The target is an ATP-dependent DNA ligase from Amycolatopsis, possibly just one domain of it: MSERRPAFVLHEHWRPRHHFDLRLEEDGVLRSWAVPRGLPPDPAENRLAVAVPDHALDHLAYEDETKKVADTGWWEEHDRTAKRILFTLHGRAGAVRYALIRTARDWLLHRTQDQPTP

The starting binder is a 126-residue nanobody: DVQLVESGGGLVQAGGSLRVSCAASGRTFLIHGMGWFRQAPGKEREFVAAIILKNDNTYYADSVKGRFTISRDSAKNTVYLQMNSLKPEDTAVYYCAASLALLPGYVSNTNQYNYWGQGTQVTVSS

The two are predicted to dock like this:
């Protein structure tokens, strides 16, 4: 039997202005957040994440003059509540764990203190 | 979803040739690239070869360049690995893998592959 690892992509996008989009494969679509400043580099710096409409799966590898794949791989969920999604991205440079934390209007993307063992 | 089934493994004499195949089924239109990896007992899984399906560009591990060829049959969603000039150190379980978003600089990184087959044994006797 084949094994499956749901995909993610981090797009870097320059239209209408420079930002990133984090997309997680779930239920046959790409759940998507605009993350204007990209993924947080450490636990002290949370970054805004704005939920945007789902995209079709064929968008995973999409590139054009204004949009490039900045990272890609697979992801795994560890925990989910109405206000929090804990997950790990397994990207080009390895695994990094994050949380998406719902606020009153948007989300915050947080790199967790505890990280998966290499 | 996508399923991958390898076939064509077996026992072959050193210096001989063997072709292994990987048949993809299910939502195969999602597959952007395919690769072969291998794992010998007690060793880590290592990259062998990959192909990016939109342009048929191919990539090989240094240890197999000139001896192995990856190719595909677009009509059947099947990828092949032709293995020539086989050596005992090529003995391993060979795994097919598929990526939904495979880019050239990252073909050897197992995190880039979203689907994996169960493997086919290749044994090269001296």
């Amino acid at each position: 039997m084949s094994e499956r690892r749901p995909a993610f992509v981090l797009h870097e996008h320059w239209r209408p202005r420079h930002h990133f989009d984090l997309r997680l494969e779930e239920d046959g679509v790409l759940r998507s957040w605009a993350v204007p400043r990209g993924l947080p580099p450490d636990p002290a710096e949370n970054r805004l994440a704005v939920a945007v409409p789902d995209h079709a799966l064929d968008h995973l590898a999409y590139e054009d003059e204004t949009k490039k794949v900045a990272d890609t791989g697979w992801w795994e969920e560890h925990d989910r509540t109405a206000k929090r999604i804990l997950f790990t991205l397994h990207g080009r440079a390895g695994a990094v764990r994050y949380a998406l934390i719902r606020t009153a209007r948007d989300w915050l993307l947080h790199r967790t203190q505890d990280q998966p063992t290499p | 979803d996508v399923q991958l089934v390898e076939s064509g493994g077996g026992l072959v004499q050193a210096g001989g040739s063997l072709r292994v195949s990987c048949a993809a089924s299910g939502r195969t239109f999602l597959i952007h690239g395919m690769g072969w990896f291998r794992q010998a007992p007690g060793k880590e899984r290592e990259f062998v070869a990959a192909i990016i399906l939109k342009n048929d560009n191919t990539y090989y591990a240094d240890s197999v360049k000139g001896r192995f060829t990856i190719s595909r049959d677009s009509a059947k969603n099947t990828v092949y690995l032709q293995m020539n000039s086989l050596k005992p150190e090529d003995t391993a379980v060979y795994y097919c893998a598929a990526s939904l978003a495979l880019l050239p600089g990252y073909v050897s990184n197992t995190n880039q592959y979203n689907y994996w087959g169960q493997g086919t044994q290749v044994t090269v006797s001296s």

The site takes in the target's N-terminal stretch from Met1 to Phe8, a largely nonpolar patch around Leu57, Leu60, Ala61 and Val69, and a neighboring surface formed by Thr72 to Trp74 and His90 to Arg92. The nanobody's CDR3 loop does most of the touching, helped by CDR1, while its framework meets the target's N-terminus. Residues are numbered sequentially along each chain, without an antibody numbering scheme.

Every structure and outcome here is a prediction, and none rests on a binding measurement. Each round makes substitutions in the best design so far and is judged against it.

Round one pairs L100N with Y106D, and the calculation disfavors the result. In the starting nanobody, Leu100 rests against the target's Leu60, and Tyr106 against the target's Arg92. The variant cannot be placed on the target with confidence. Swapping two packing side chains for small polar ones plausibly removes useful surface, even though aspartate could in principle pair with arginine.

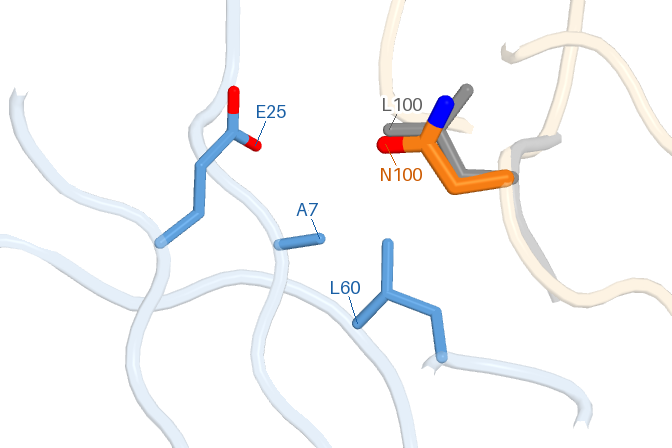
L100N beside the target's Ala7, Glu25 and Leu60, with the old side chain in gray, the new one in orange and target residues in blue. In every panel, a dashed line is a polar contact in that particular model; the discussion ignores those that don't recur across predictions.

Round two tries N111E alone, which is strongly disfavored. The binder's Asn111 hydrogen-bonds to the target's Trp74 and the backbone of Gly91 while lying against His90. With glutamate there is no reliable pose. An amide can both donate and accept hydrogen bonds, whereas the longer, charged glutamate only accepts, which may suit this niche poorly.

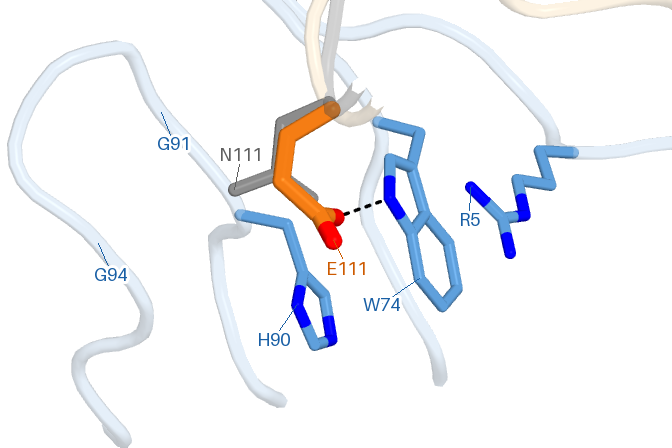
N111E with the target's Trp74, His90 and Gly91.

In round three, H32N and A101L together are favored by the calculation. The binder's His32 lay against the target's Ala61, while Asn32 makes no lasting contact. Ala101 touched the target's Leu60, Ala61 and Thr72; Leu101 keeps the latter two and reaches Val69, which the binder's Leu103 lets go. A larger hydrophobic side chain may fill this patch better, though the pair is never separated. Both substitutions carry forward.

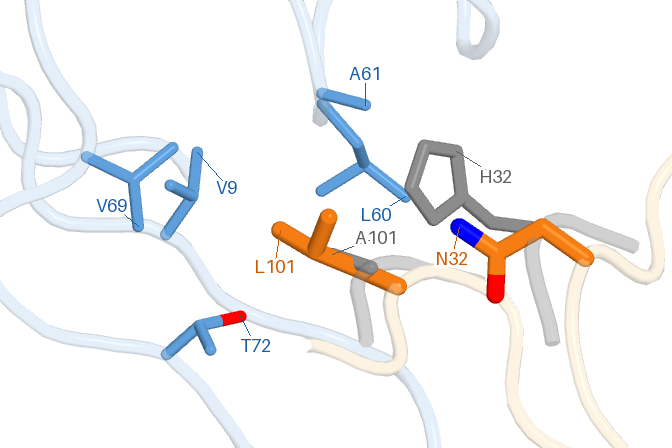
A101L and H32N near the target's Leu60, Ala61, Val69 and Thr72.

N114E, in round four, is heavily disfavored. The binder's Asn114 holds the main chain of the target's Arg5 through both its own backbone and its side chain. Glutamate might seem a natural partner for the target's Arg4 and Arg5, yet no dependable pose emerges. The side chain's existing partner is the backbone, so a nearby positive charge may be of little use.

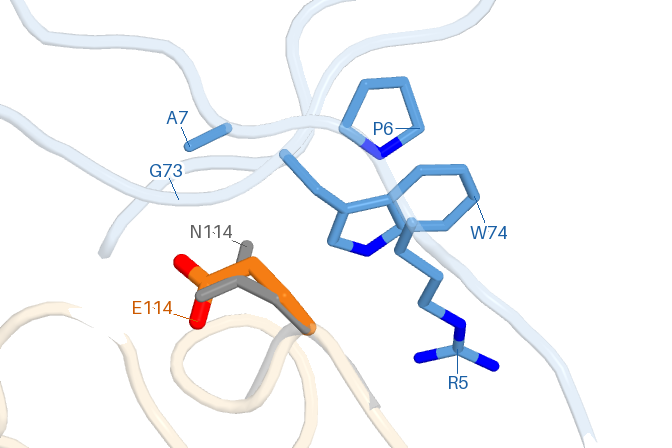
N114E laid onto the earlier design's pose, near the target's Arg5, Pro6 and Gly73.

Round five puts the opposite charge there with N114R, and the calculation disfavors it strongly too. The model again cannot settle on a complex that would replace Asn114's bonds to the target's Arg5. Since both charges fare badly, the likelier explanation is that this spot needs asparagine's compact, neutral amide.

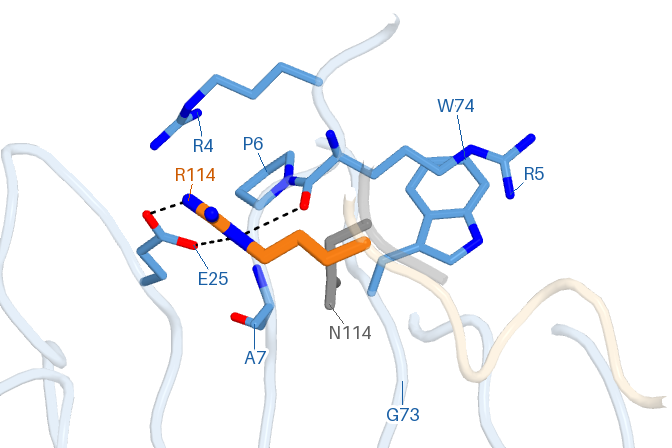
N114R among the target's Arg4, Arg5, Pro6 and Glu25.

Round six combines Q112E and N114Q and is disfavored by a wide margin. The binder's Gln112 leaned on the target's Thr72 and hydrogen-bonded to its backbone; the variant's placement is too uncertain to show new contacts. Glutamine at 114 keeps the amide but adds a carbon, perhaps overshooting the backbone of the target's Arg5. The new charge at 112 could also be responsible.

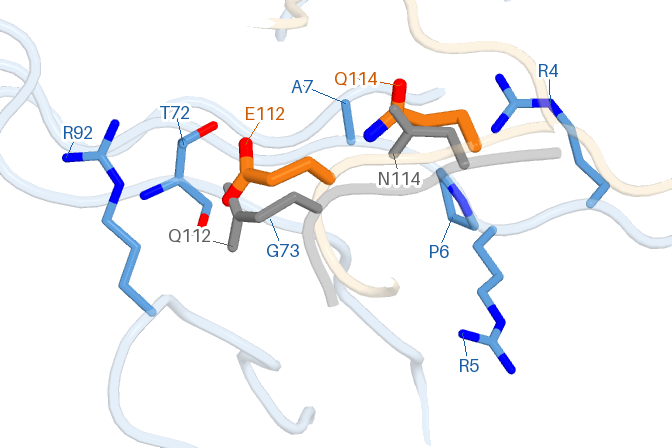
N114Q and Q112E with the target's Arg5, Thr72, Gly73 and Arg92.

For round seven the substitutions are L101F and N111T, a combination the calculation disfavors. Phe101 touches the same target residues as leucine did: Ala61, Val69 and Thr72. Thr111 keeps the target's His90 and Gly91 but gives up both the hydrogen bond and the packing with Trp74. Elsewhere, the binder's Asn114 and Tyr115 lose side-chain hydrogen bonds to the target's Arg5 and Arg4, although Asn114 gains one to Gly73. Losing Trp74 is a plausible cause, but the effects cannot be untangled.

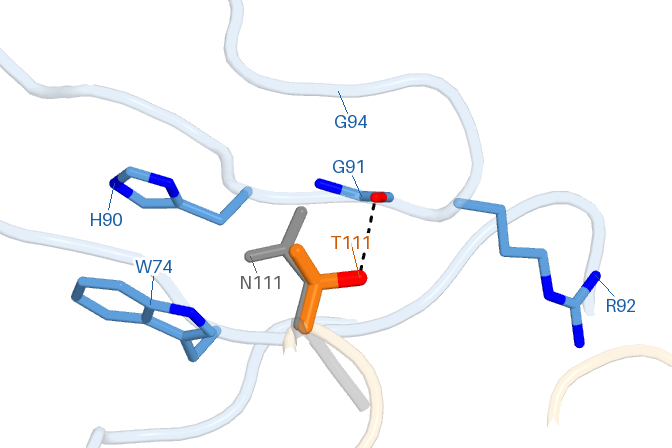
N111T next to the target's Trp74, His90 and Gly91.

Round eight makes the single substitution Q112M, and it is strongly favored. The binder gives up Gln112's hydrogen bond to the target's Thr72 backbone, but methionine still lies against Thr72 and also reaches Arg92. The binder's Leu103 now touches both as well. Threonine's methyl group and arginine's hydrocarbon stem offer nonpolar surface, and covering it seems to be worth more than the lost bond. Met112 joins the best design so far.

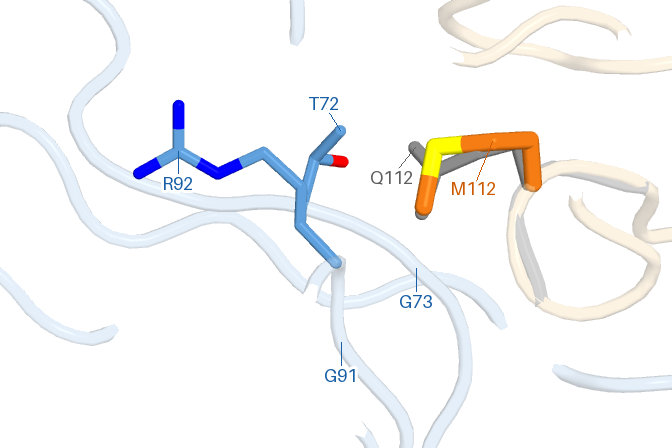
Q112M with the target's Thr72, Gly73 and Arg92.

The calculation disfavors N111S, the substitution in round nine. Ser111 still touches the target's His90 and has a backbone-to-backbone hydrogen bond with Trp74. Gone are asparagine's side-chain bond to Trp74, its packing there and its bond to Gly91. Serine is probably too short to bridge these partners. With glutamate and threonine in mind, the position appears to need asparagine's particular reach and bonding pattern.

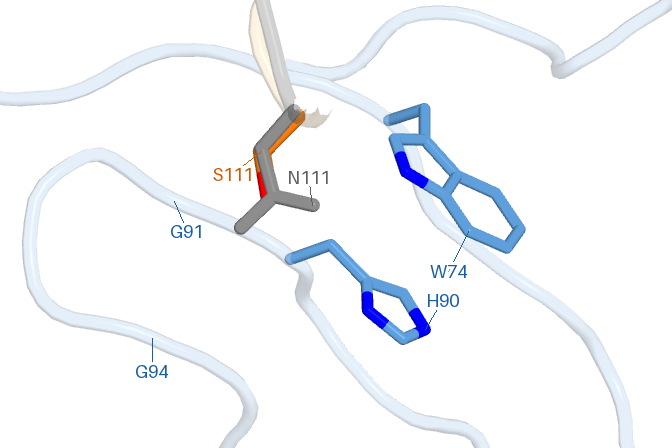
N111S facing the target's Trp74, His90 and Gly91.

Round ten brings Y113N and N114D, which together are sharply disfavored. The binder's Tyr113 only grazed the target's Arg5, while Asn114 was bonded to its backbone, and the variant has no trustworthy pose. Aspartate matches asparagine in size but cannot donate a side-chain hydrogen bond, which may matter here. Removing the tyrosine could also unsettle the loop.

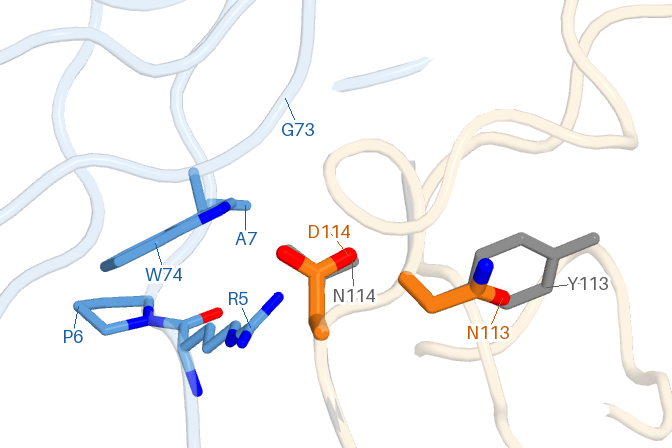
N114D and Y113N laid onto the earlier design's pose, near the target's Arg5, Pro6 and Trp74.

In round eleven, L30Y, N109Y, N114F and Y115F arrive together and are strongly disfavored. Beforehand, the binder's Leu30 touched the target's Leu57 and Asp58, Asn109 bonded to the backbone of Arg92, and Tyr115 lay against Arg4. The new contacts are unknown because the complex is not confidently modelled. Phenylalanine cannot reproduce Asn114's side-chain bond to the target's Arg5, making it a suspect, but the result says little about any one substitution.

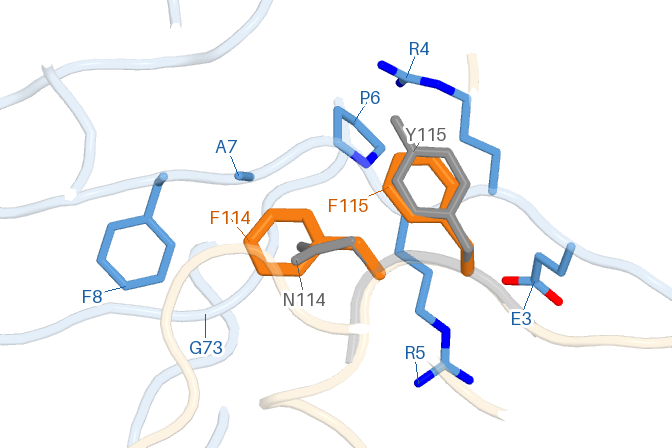
N114F and Y115F laid onto the earlier design's pose, beside the target's Glu3, Arg4 and Arg5.

Round twelve tests R27G, L30R, L100Y and N114T, and the calculation disfavors the set heavily. The binder's Arg27 merely brushed the target's Gly28 and Leu57, but Leu30 and Leu100 sat against its Leu57 and Leu60. No credible pose remains. Disturbing both leucine contacts along with Asn114's hold on the target's Arg5 leaves several possible causes.

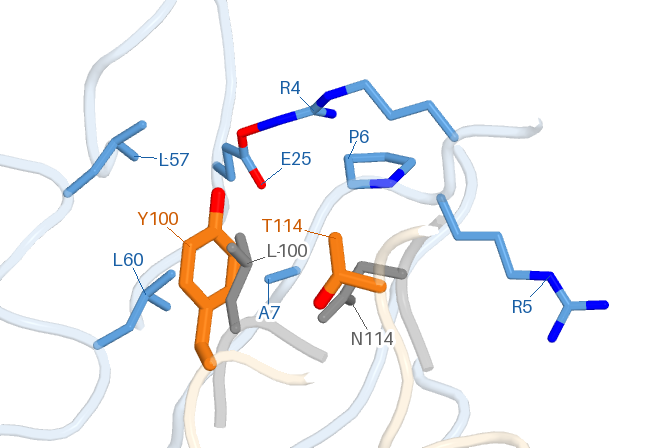
N114T and L100Y with the target's Arg5, Glu25, Leu57 and Leu60.

L30V and L100Y make up round thirteen, and are strongly disfavored. The shorter Val30 loses steady contact with the target's Leu57 and Asp58. Tyr100 keeps the target's Leu60, adds Ala7 and Glu25, and hydrogen-bonds to Glu25, while the binder's Leu103 slips off the target's Arg92. Extra contacts evidently do not guarantee a better prediction. The lost CDR1 packing may outweigh them, or tyrosine may be an awkward fit.

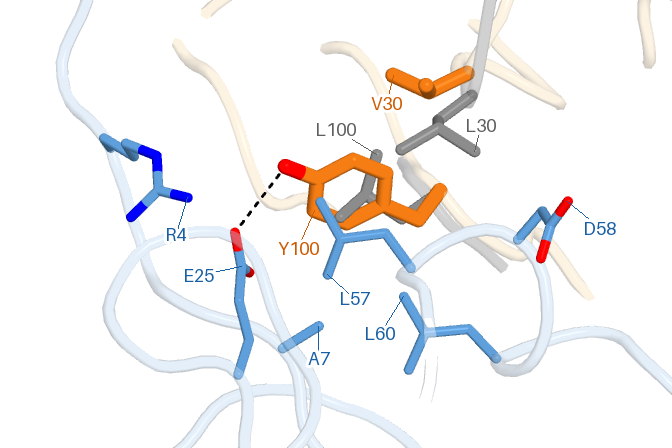
L100Y and L30V near the target's Ala7, Glu25, Leu57, Asp58 and Leu60.

Round fourteen introduces F29G, N57K, G105P and N109Y, and the calculation favors them as a group. Binder positions 29, 57 and 105 have no persistent target contact before or after. At 109, a hydrogen bond to the backbone of the target's Arg92 gives way to tyrosine packing against that residue. The loop's contacts also shift: the binder's Leu101 leaves the target's Ala61 and Val69 and gains Gly73, while Leu102 picks up Ala61 and Glu63. Tyrosine suits an arginine partner and proline may stiffen the loop, but neither is tested alone. All four carry forward.

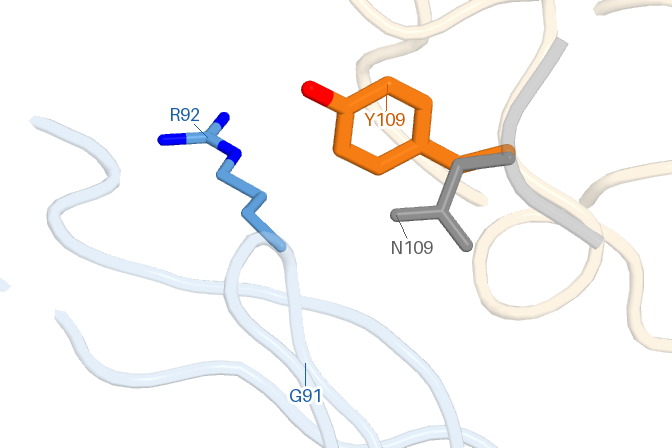
N109Y beside the target's Gly91 and Arg92.

Round fifteen tries L102I, which the calculation neither favors nor disfavors. Isoleucine touches the target's Ala61, Glu63 and Val69, just as leucine does, suggesting that this patch tolerates either branching pattern. Leu102 stays.

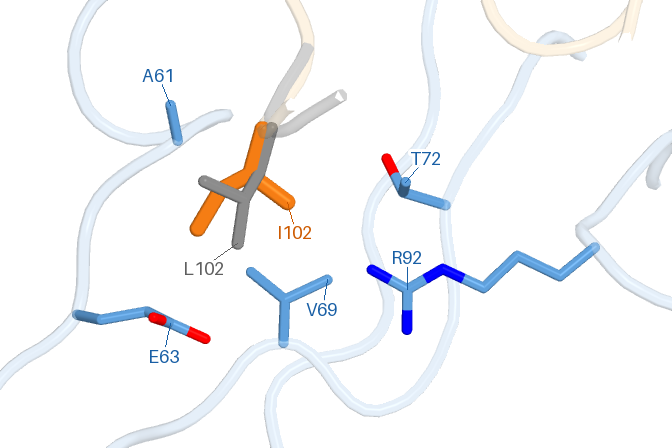
L102I with the target's Ala61, Glu63 and Val69.

The best design overall is the one from round fourteen: DVQLVESGGGLVQAGGSLRVSCAASGRTGLINGMGWFRQAPGKEREFVAAIILKNDKTYYADSVKGRFTISRDSAKNTVYLQMNSLKPEDTAVYYCAASLLLLPPYVSYTNMYNYWGQGTQVTVSS

It carries F29G, H32N, N57K, A101L, G105P, N109Y and Q112M. The calculation strongly favors it over the starting nanobody and models its interface with confidence, though whether it really binds is unknown.

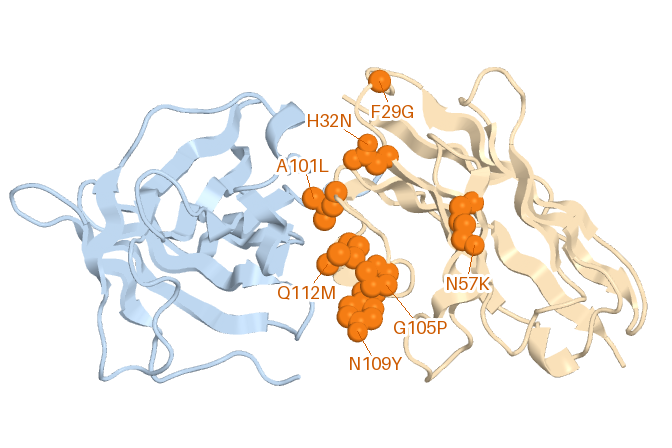
The whole final complex, with the target in pale blue, the binder in pale orange and side chains that differ from the start as orange spheres.

Against this target, the predictions favor precise polar anchors surrounded by hydrophobic packing. The anchors are the binder's Asn111, bridging the target's Trp74, His90 and Gly91, and Asn114, holding the backbone of Arg5. Every variant replacing either is disfavored, so avoid changing their length or charge. The binder's Asp1, Leu4, Tyr115, Trp116 and Gln118 also engage the target's N-terminus, though their individual importance is not established.

Around the target's Thr72 and Arg92, the predictions favor nonpolar and aromatic cover. Methionine at binder position 112 has the clearest support, while tyrosines at 106 and 109 are supported only through combined changes. Over the target's Leu57 to Val69 patch, they favor medium-sized aliphatic side chains: leucine at binder positions 30, 100 and 101, and leucine or isoleucine at 102. Variants with shorter, polar or aromatic replacements for the leucines at 30, 100 and 101 are all disfavored, although always alongside other substitutions. Above all, the predictions argue against adding a charged side chain merely because an opposite charge lies nearby.